# Nanobody variants against the HPr domain of DhaM

The nanobody covers a surface of β-strands and adjoining loops, edged by a helix, on the HPr domain of *Pantoea ananatis* DhaM, the phosphoryl donor subunit of PEP-dependent dihydroxyacetone kinase.

Target sequence: ARSVTVTIRNHHGLHVRPASRLVAALAGMNADLVLEKQGQCVKPDSLNQIALLQVRCHDAVTLSASGPDAERALAAFESLAAEDFGEH

Starting nanobody sequence: QVQLVESGGGVVQPGRSLRLSCAASGFLSSFYSIGWYRQAPGKQRELVARIFTKDGDTNYADSVKGRFTISRDNSKNTMYLQMNSLKPEDTAVYYCAAHEKEGGPPFKAHWGQGTQVTVSS

Predicted complex (target, then binder):
Amino acid sequence: ARSVTVTIRNHHGLHVRPASRLVAALAGMNADLVLEKQGQCVKPDSLNQIALLQVRCHDAVTLSASGPDAERALAAFESLAAEDFGEH
Amino acid sequence: QVQLVESGGGVVQPGRSLRLSCAASGFLSSFYSIGWYRQAPGKQRELVARIFTKDGDTNYADSVKGRFTISRDNSKNTMYLQMNSLKPEDTAVYYCAAHEKEGGPPFKAHWGQGTQVTVSS
């Protein structure tokens, strides 16, 4: 099991579009995934779940993963975050 | 009502070790996850280490890998954080936390009161 923490640089945080890209990137993985901000934990399997974190620009967000696809999920998260979840 | 009580914090020199304990009033195995967080002045609270109770898998923050070890003793309903090779940047209030499985997202969290760890010469 592992975790990755990223700082969100998106001006409007993890709003609908970046949140949708995150859900899509993690979809179908055989892993127990938890997305958290400051100890508030959700499953990153829907927009509504991610929205509950109210992630803003400059917030630190951590993905934790366990299971067969854990490393694949963390890599996908890190890669997507490096591209600001597809936003310029 | 779940209660978590931390102990073991203190002031130590760089390179030294501390072991934190967190005693729980309920069974640790009944939570989804149990873990340690820390918050330094002016910083956001961050995950340090976590145990997923289902399979015992652990996660560590990159900044503590190889130096910190989380463990539990279910017979004592206590979890531990062994902190080796302490650095000044480890200075923070350390909190234990347990996240409930039931009740739906967001997962309800129970927090301890916090214990201060200060690493300075």

Numbering is sequential along each chain and follows no antibody scheme. All structures, and each change's effect on binding, are computed rather than measured. Each step is compared with the baseline, the best design so far.

## 1. H99W and F107N

H99W with F107N: a far worse predicted binder. In the baseline's CDR3, His99 hydrogen-bonds to the backbone of target Gly39, and Phe107 lies along target Cys41, Val42 and Lys43. The variant cannot be placed reliably. Tryptophan may be too bulky, or asparagine too small and polar, and neither is kept.

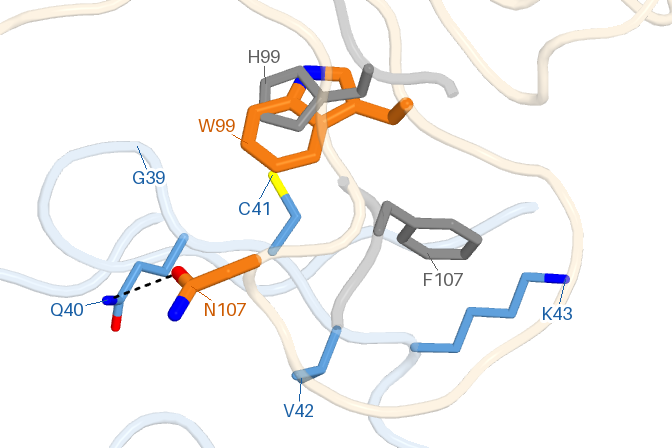
H99W and F107N near target Gly39 to Lys43, with old side chains gray, new ones orange and target residues blue. In every panel, a dashed line is a polar contact in that particular model; the description keeps to bonds found in a majority of the models.

## 2. G104P and P106V

In the model, G104P with P106V appears to boost binding greatly. Position 104 of CDR3 has no stable contact before or after, and Val106, like the proline, only grazes target Cys41 and Leu52. Elsewhere, binder Tyr32 and Phe52 gain packing against target Asp32, and Phe52 trades target Ala1 for Val34. Relocating the proline may favor a better-fitting loop shape, though neither change can be credited alone. Both enter the baseline.

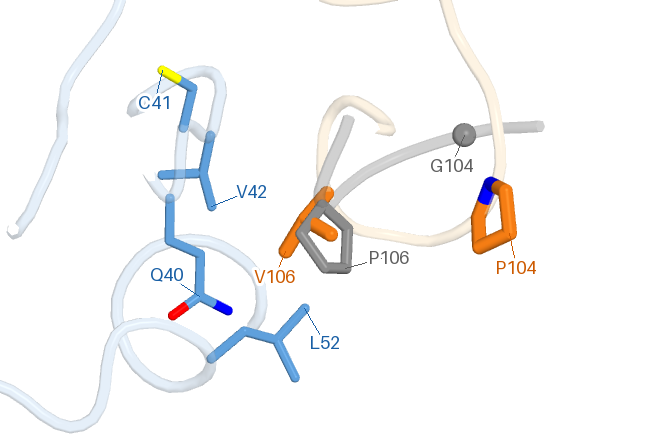
G104P and P106V with target Gln40, Cys41, Val42 and Leu52.

## 3. Y32I and F52T

The Y32I/F52T variant's computed affinity for the target decreases sharply. Tyr32 in CDR1 and Phe52 in CDR2 both cover target Asp32 and Val34, and Phe52 extends over target Ser64 to Ser66. Without them, no convincing complex forms. The smaller, branched side chains probably cannot span these strands as the rings do.

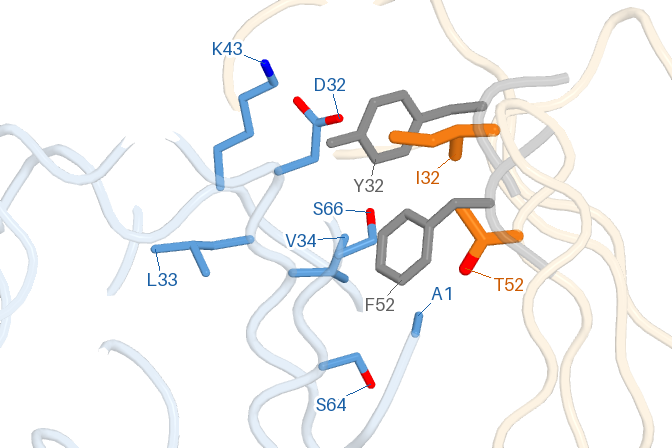
Y32I and F52T with target Asp32, Val34, Ser64 and Ser66.

## 4. T58D and V106R

Predicted affinity for the T58D/V106R variant stays about the same. Position 58 in CDR2 keeps its main-chain hydrogen bond to target Ala1. Binder Arg106 forms a salt bridge with target Asp45 but also presses against the positively charged target Lys43, so attraction and repulsion may cancel. The baseline stands.

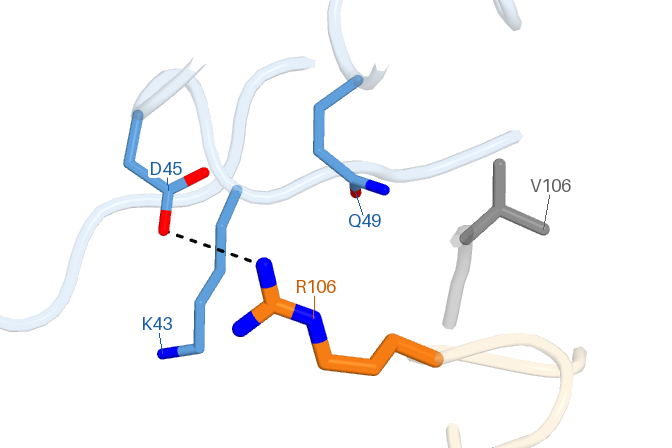
V106R with target Lys43, Asp45 and Gln49, the old binder superposed on the new pose.

## 5. K101P

The modelled interaction between the target and the K101P variant suffers slightly. Neither residue at this CDR3 position makes a lasting contact, yet the binder shifts. Its Arg50 loses a hydrogen bond to target Ser64, and its Tyr32 and Phe52 leave target Asp32. Proline may act indirectly by constraining the loop, and lysine is retained.

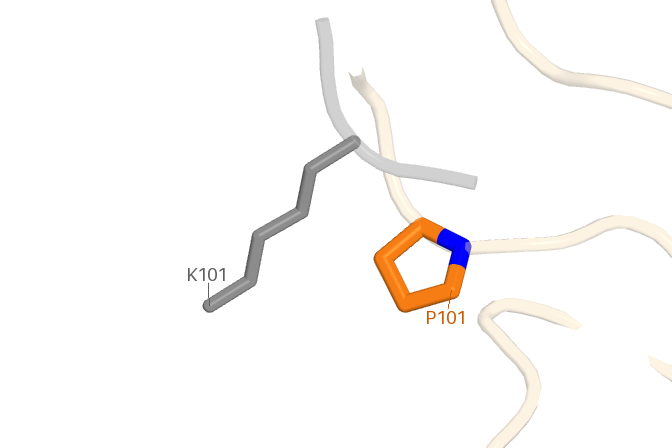
K101P, with no target residue near enough to be drawn.

## 6. R50Y

R50Y: a much worse binder by prediction. Arg50 in CDR2 forms a salt bridge with target Glu36 and a hydrogen bond with target Ser64, whereas the variant has no dependable placement. Tyrosine lacks arginine's charge and flexibility, which plausibly leaves the glutamate without a suitable partner.

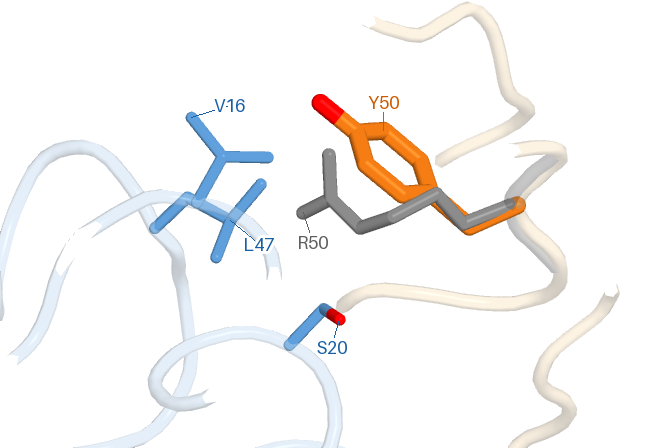
R50Y with target Val16, Ser20 and Leu47, the old binder superposed on the new pose.

## 7. V106Y and F107Y

By computation, V106Y with F107Y appears to be neutral. Binder Tyr106 rests against target Val42, Lys43 and Gln49, a fuller contact than valine makes. Binder Tyr107 covers the same residues as phenylalanine, while binder Tyr32 loses target Asp32. The added packing brings no net gain, and the pair is not adopted.

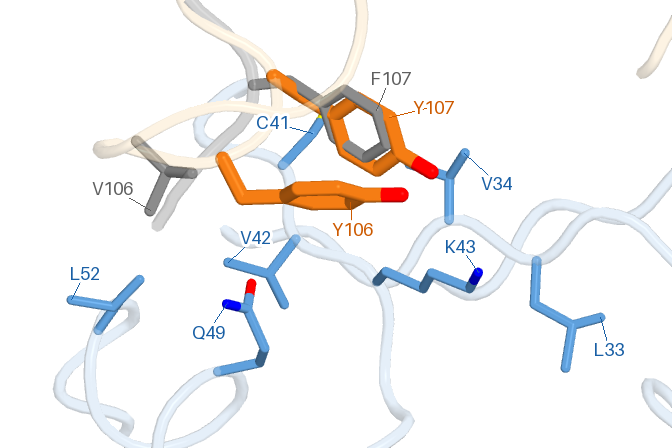
V106Y and F107Y with target Val34, Cys41, Val42, Lys43 and Gln49.

## 8. F52H

The F52H variant's predicted affinity decreases greatly. Binder Phe52 spans target Asp32, Val34 and Ser64 to Ser66, but histidine instead contacts target Ala1 and hydrogen-bonds to its backbone. The binder shifts, and its Asp55 and Asp57 give up hydrogen bonds to target Ser66. This patch seems to need a large nonpolar ring, consistent with step 3.

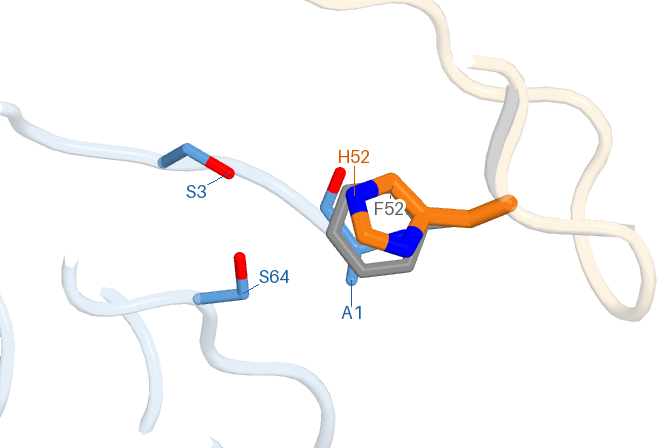
F52H with target Ala1, Ser3 and Ser64, the old binder superposed on the new pose.

## 9. K54Y

Predicted affinity for the K54Y variant goes down steeply. Lys54 in CDR2 only brushes target Asp32, yet the variant finds no well-defined binding mode. So light a contact does not explain the loss, although a positive charge near that aspartate may help at a distance.

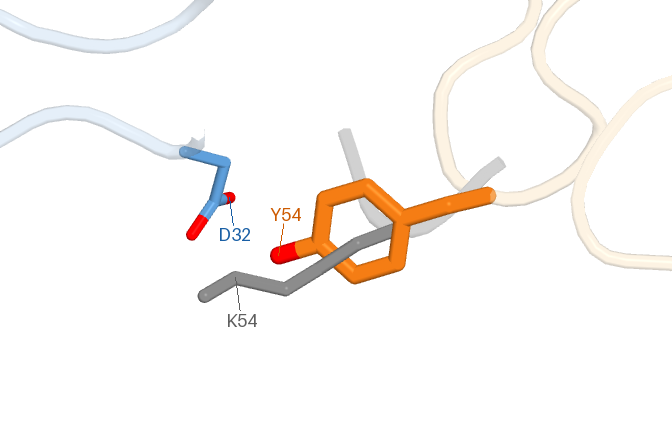
K54Y with target Asp32.

## 10. D57Y and P105Y

The computed interaction with the D57Y/P105Y variant is essentially unaffected. In CDR2, Tyr57 exchanges a hydrogen bond to target Ser66 for wider packing over target Ala1, Ala65 and Ser66. In CDR3, Tyr105 leans on target Gln49, which proline only skims. Gains and losses may balance, and neither change is kept.

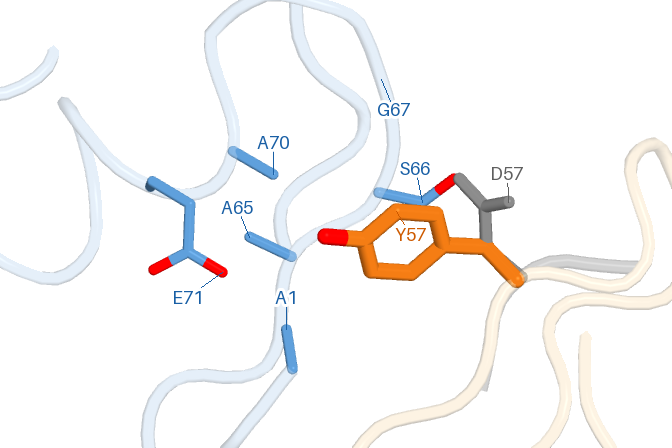
D57Y with target Ala1, Ala65, Ser66 and Gly67.

## 11. T58E

T58E: a slightly better predicted binder. Glutamate keeps threonine's main-chain hydrogen bond to target Ala1, as aspartate does in step 4, and binder Tyr32 loses its packing on target Asp32. These contacts do not account for the gain. T58E joins the baseline.

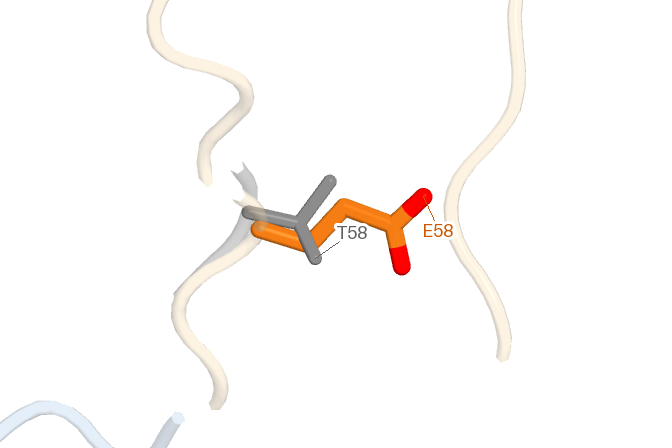
T58E, with no target residue within drawing range.

## 12. I34V and H99R

In the model, I34V with H99R appears to compromise binding severely. Position 34 in CDR1 makes no consistent contact in either form. Binder Arg99 abandons target Gly39 and Cys41 for salt bridges with target Glu78 and Glu83, in a different pose. The long, charged side chain may fit the original site poorly, though an internal effect of I34V cannot be excluded.

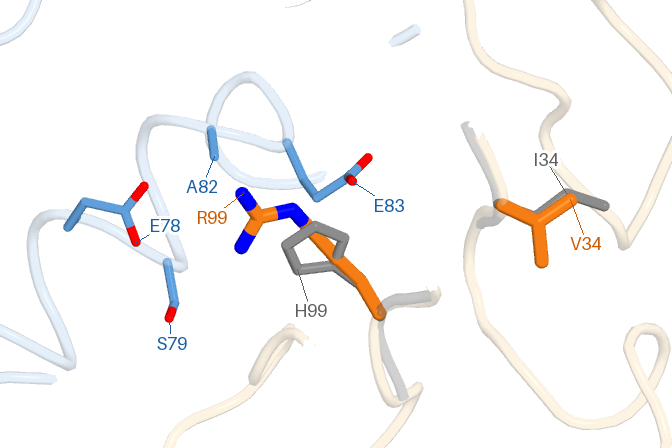
I34V and H99R with target Glu78 and Glu83, the old binder superposed on the new pose.

## 13. P105Y

The P105Y variant's expected affinity is maintained. Binder Pro105 rests on target Leu52, whereas tyrosine meets target Gln49 and makes a main-chain hydrogen bond with target Lys43. Binder Tyr32 also engages that lysine, but binder Asp57 and Tyr60 lose hydrogen bonds to target Gly67 and Ser3, respectively. The trade appears even, and the baseline is unchanged.

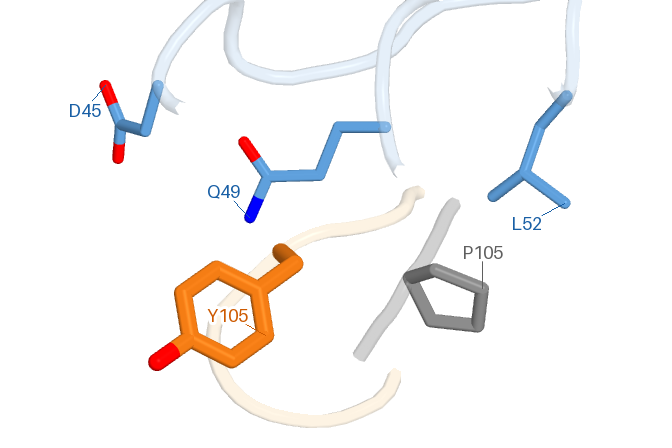
P105Y with target Asp45, Gln49 and Leu52.

## 14. P105G

Predicted affinity for the P105G variant goes up slightly. Glycine gives up proline's packing on target Leu52 and bonds backbone to backbone with target Lys43. Binder Tyr32 gains that lysine too, and the backbone of binder Pro104 bonds to target Gln49, while binder Phe107 loses its main-chain bond to target Cys41. P105Y makes the same Lys43 contacts without benefit, so glycine's advantage may be a flexibility that lets the loop settle with less strain. P105G is carried forward.

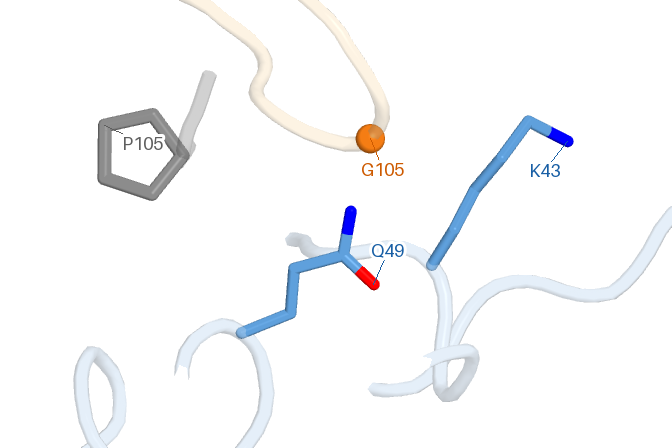
P105G with target Lys43 and Gln49, the old binder superposed on the new pose.

## 15. H99F

The modelled interaction with the H99F variant suffers heavily. Binder His99 sits against target Cys41 and hydrogen-bonds to the backbone of target Gly39, while the variant's position is uncertain. Phenylalanine offers a ring but no polar group, suggesting that the hydrogen bond matters.

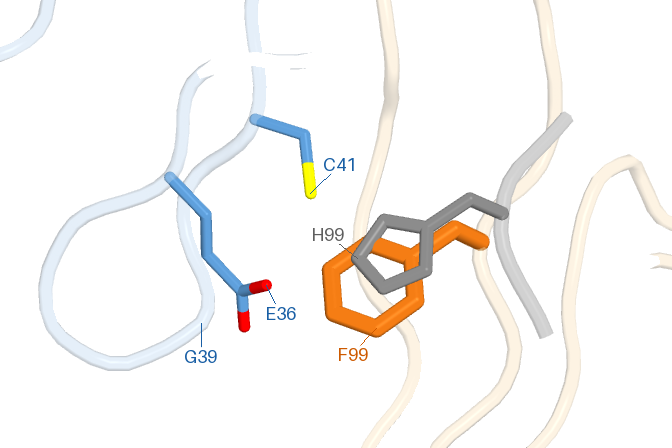
H99F with target Glu36, Gly39 and Cys41.

## 16. F107Y

F107Y: a worse predicted binder. The ring still covers target Cys41, Val42 and Lys43, but binder Tyr32 loses both its hydrogen bond and its packing with that lysine. The added hydroxyl may disturb this arrangement. The same change is tolerated in step 7, alongside V106Y and on an earlier baseline, so its cost seems to depend on context.

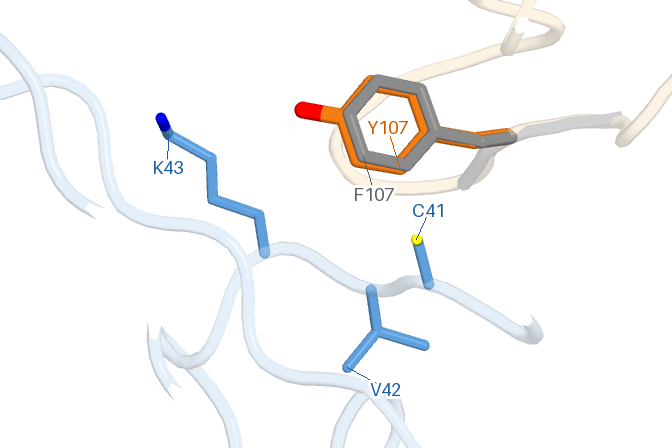
F107Y with target Cys41, Val42 and Lys43.

## 17. H99Y

By computation, H99Y appears to be neutral. Tyrosine reproduces histidine's hydrogen bond to the backbone of target Gly39 and its packing on target Cys41. The contrast with phenylalanine suggests that this site needs a ring with a well-placed polar group. Tryptophan and arginine, tested only alongside other changes, may present theirs with unsuitable geometry. Histidine stays.

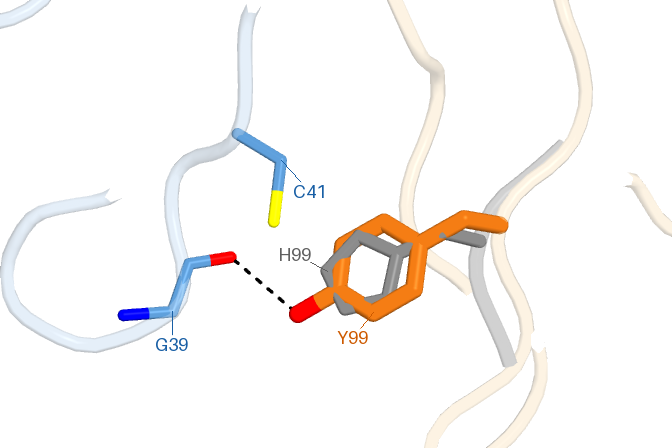
H99Y with target Gly39 and Cys41.

## The best design and what the target favors

The best design carries T58E, G104P, P105G and P106V and is predicted to bind far better than the start, with a confidently modelled interface.

Final sequence: QVQLVESGGGVVQPGRSLRLSCAASGFLSSFYSIGWYRQAPGKQRELVARIFTKDGDENYADSVKGRFTISRDNSKNTMYLQMNSLKPEDTAVYYCAAHEKEGPGVFKAHWGQGTQVTVSS

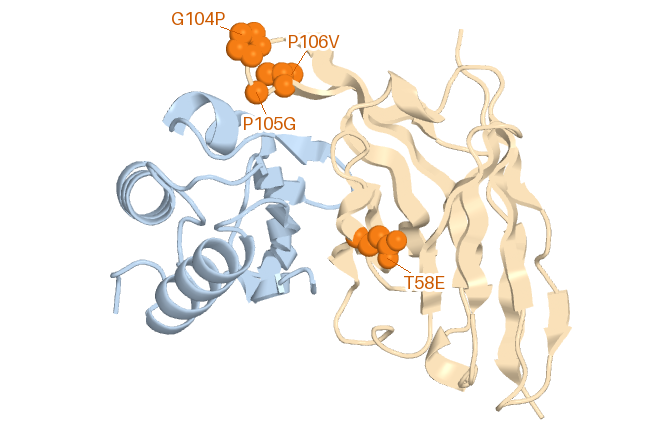
The whole final complex, with the target pale blue, the binder pale orange and side chains that differ from the start as orange spheres.

In the binder's CDR2, the predictions favor a positively charged Arg50 opposite target Glu36, a nonpolar ring at 52 over target Val34 and Ser64 to Ser66, and lysine over tyrosine at 54. Glutamate at 58 has a small, unexplained advantage.

In CDR3, they favor histidine or tyrosine at 99 to bond with target Gly39, and phenylalanine at 107 along target Cys41 to Lys43, with CDR1 Tyr32 also engaging that lysine. Binder Pro104, Gly105 and Val106 seem to serve mainly through loop shape and backbone contacts, and the larger side chains tried at 105 and 106 bring no net benefit.

The predictions argue against removing the charge at binder position 50, putting a smaller, polar residue at 52, losing the hydrogen bond at 99 and, more mildly, placing proline at 101.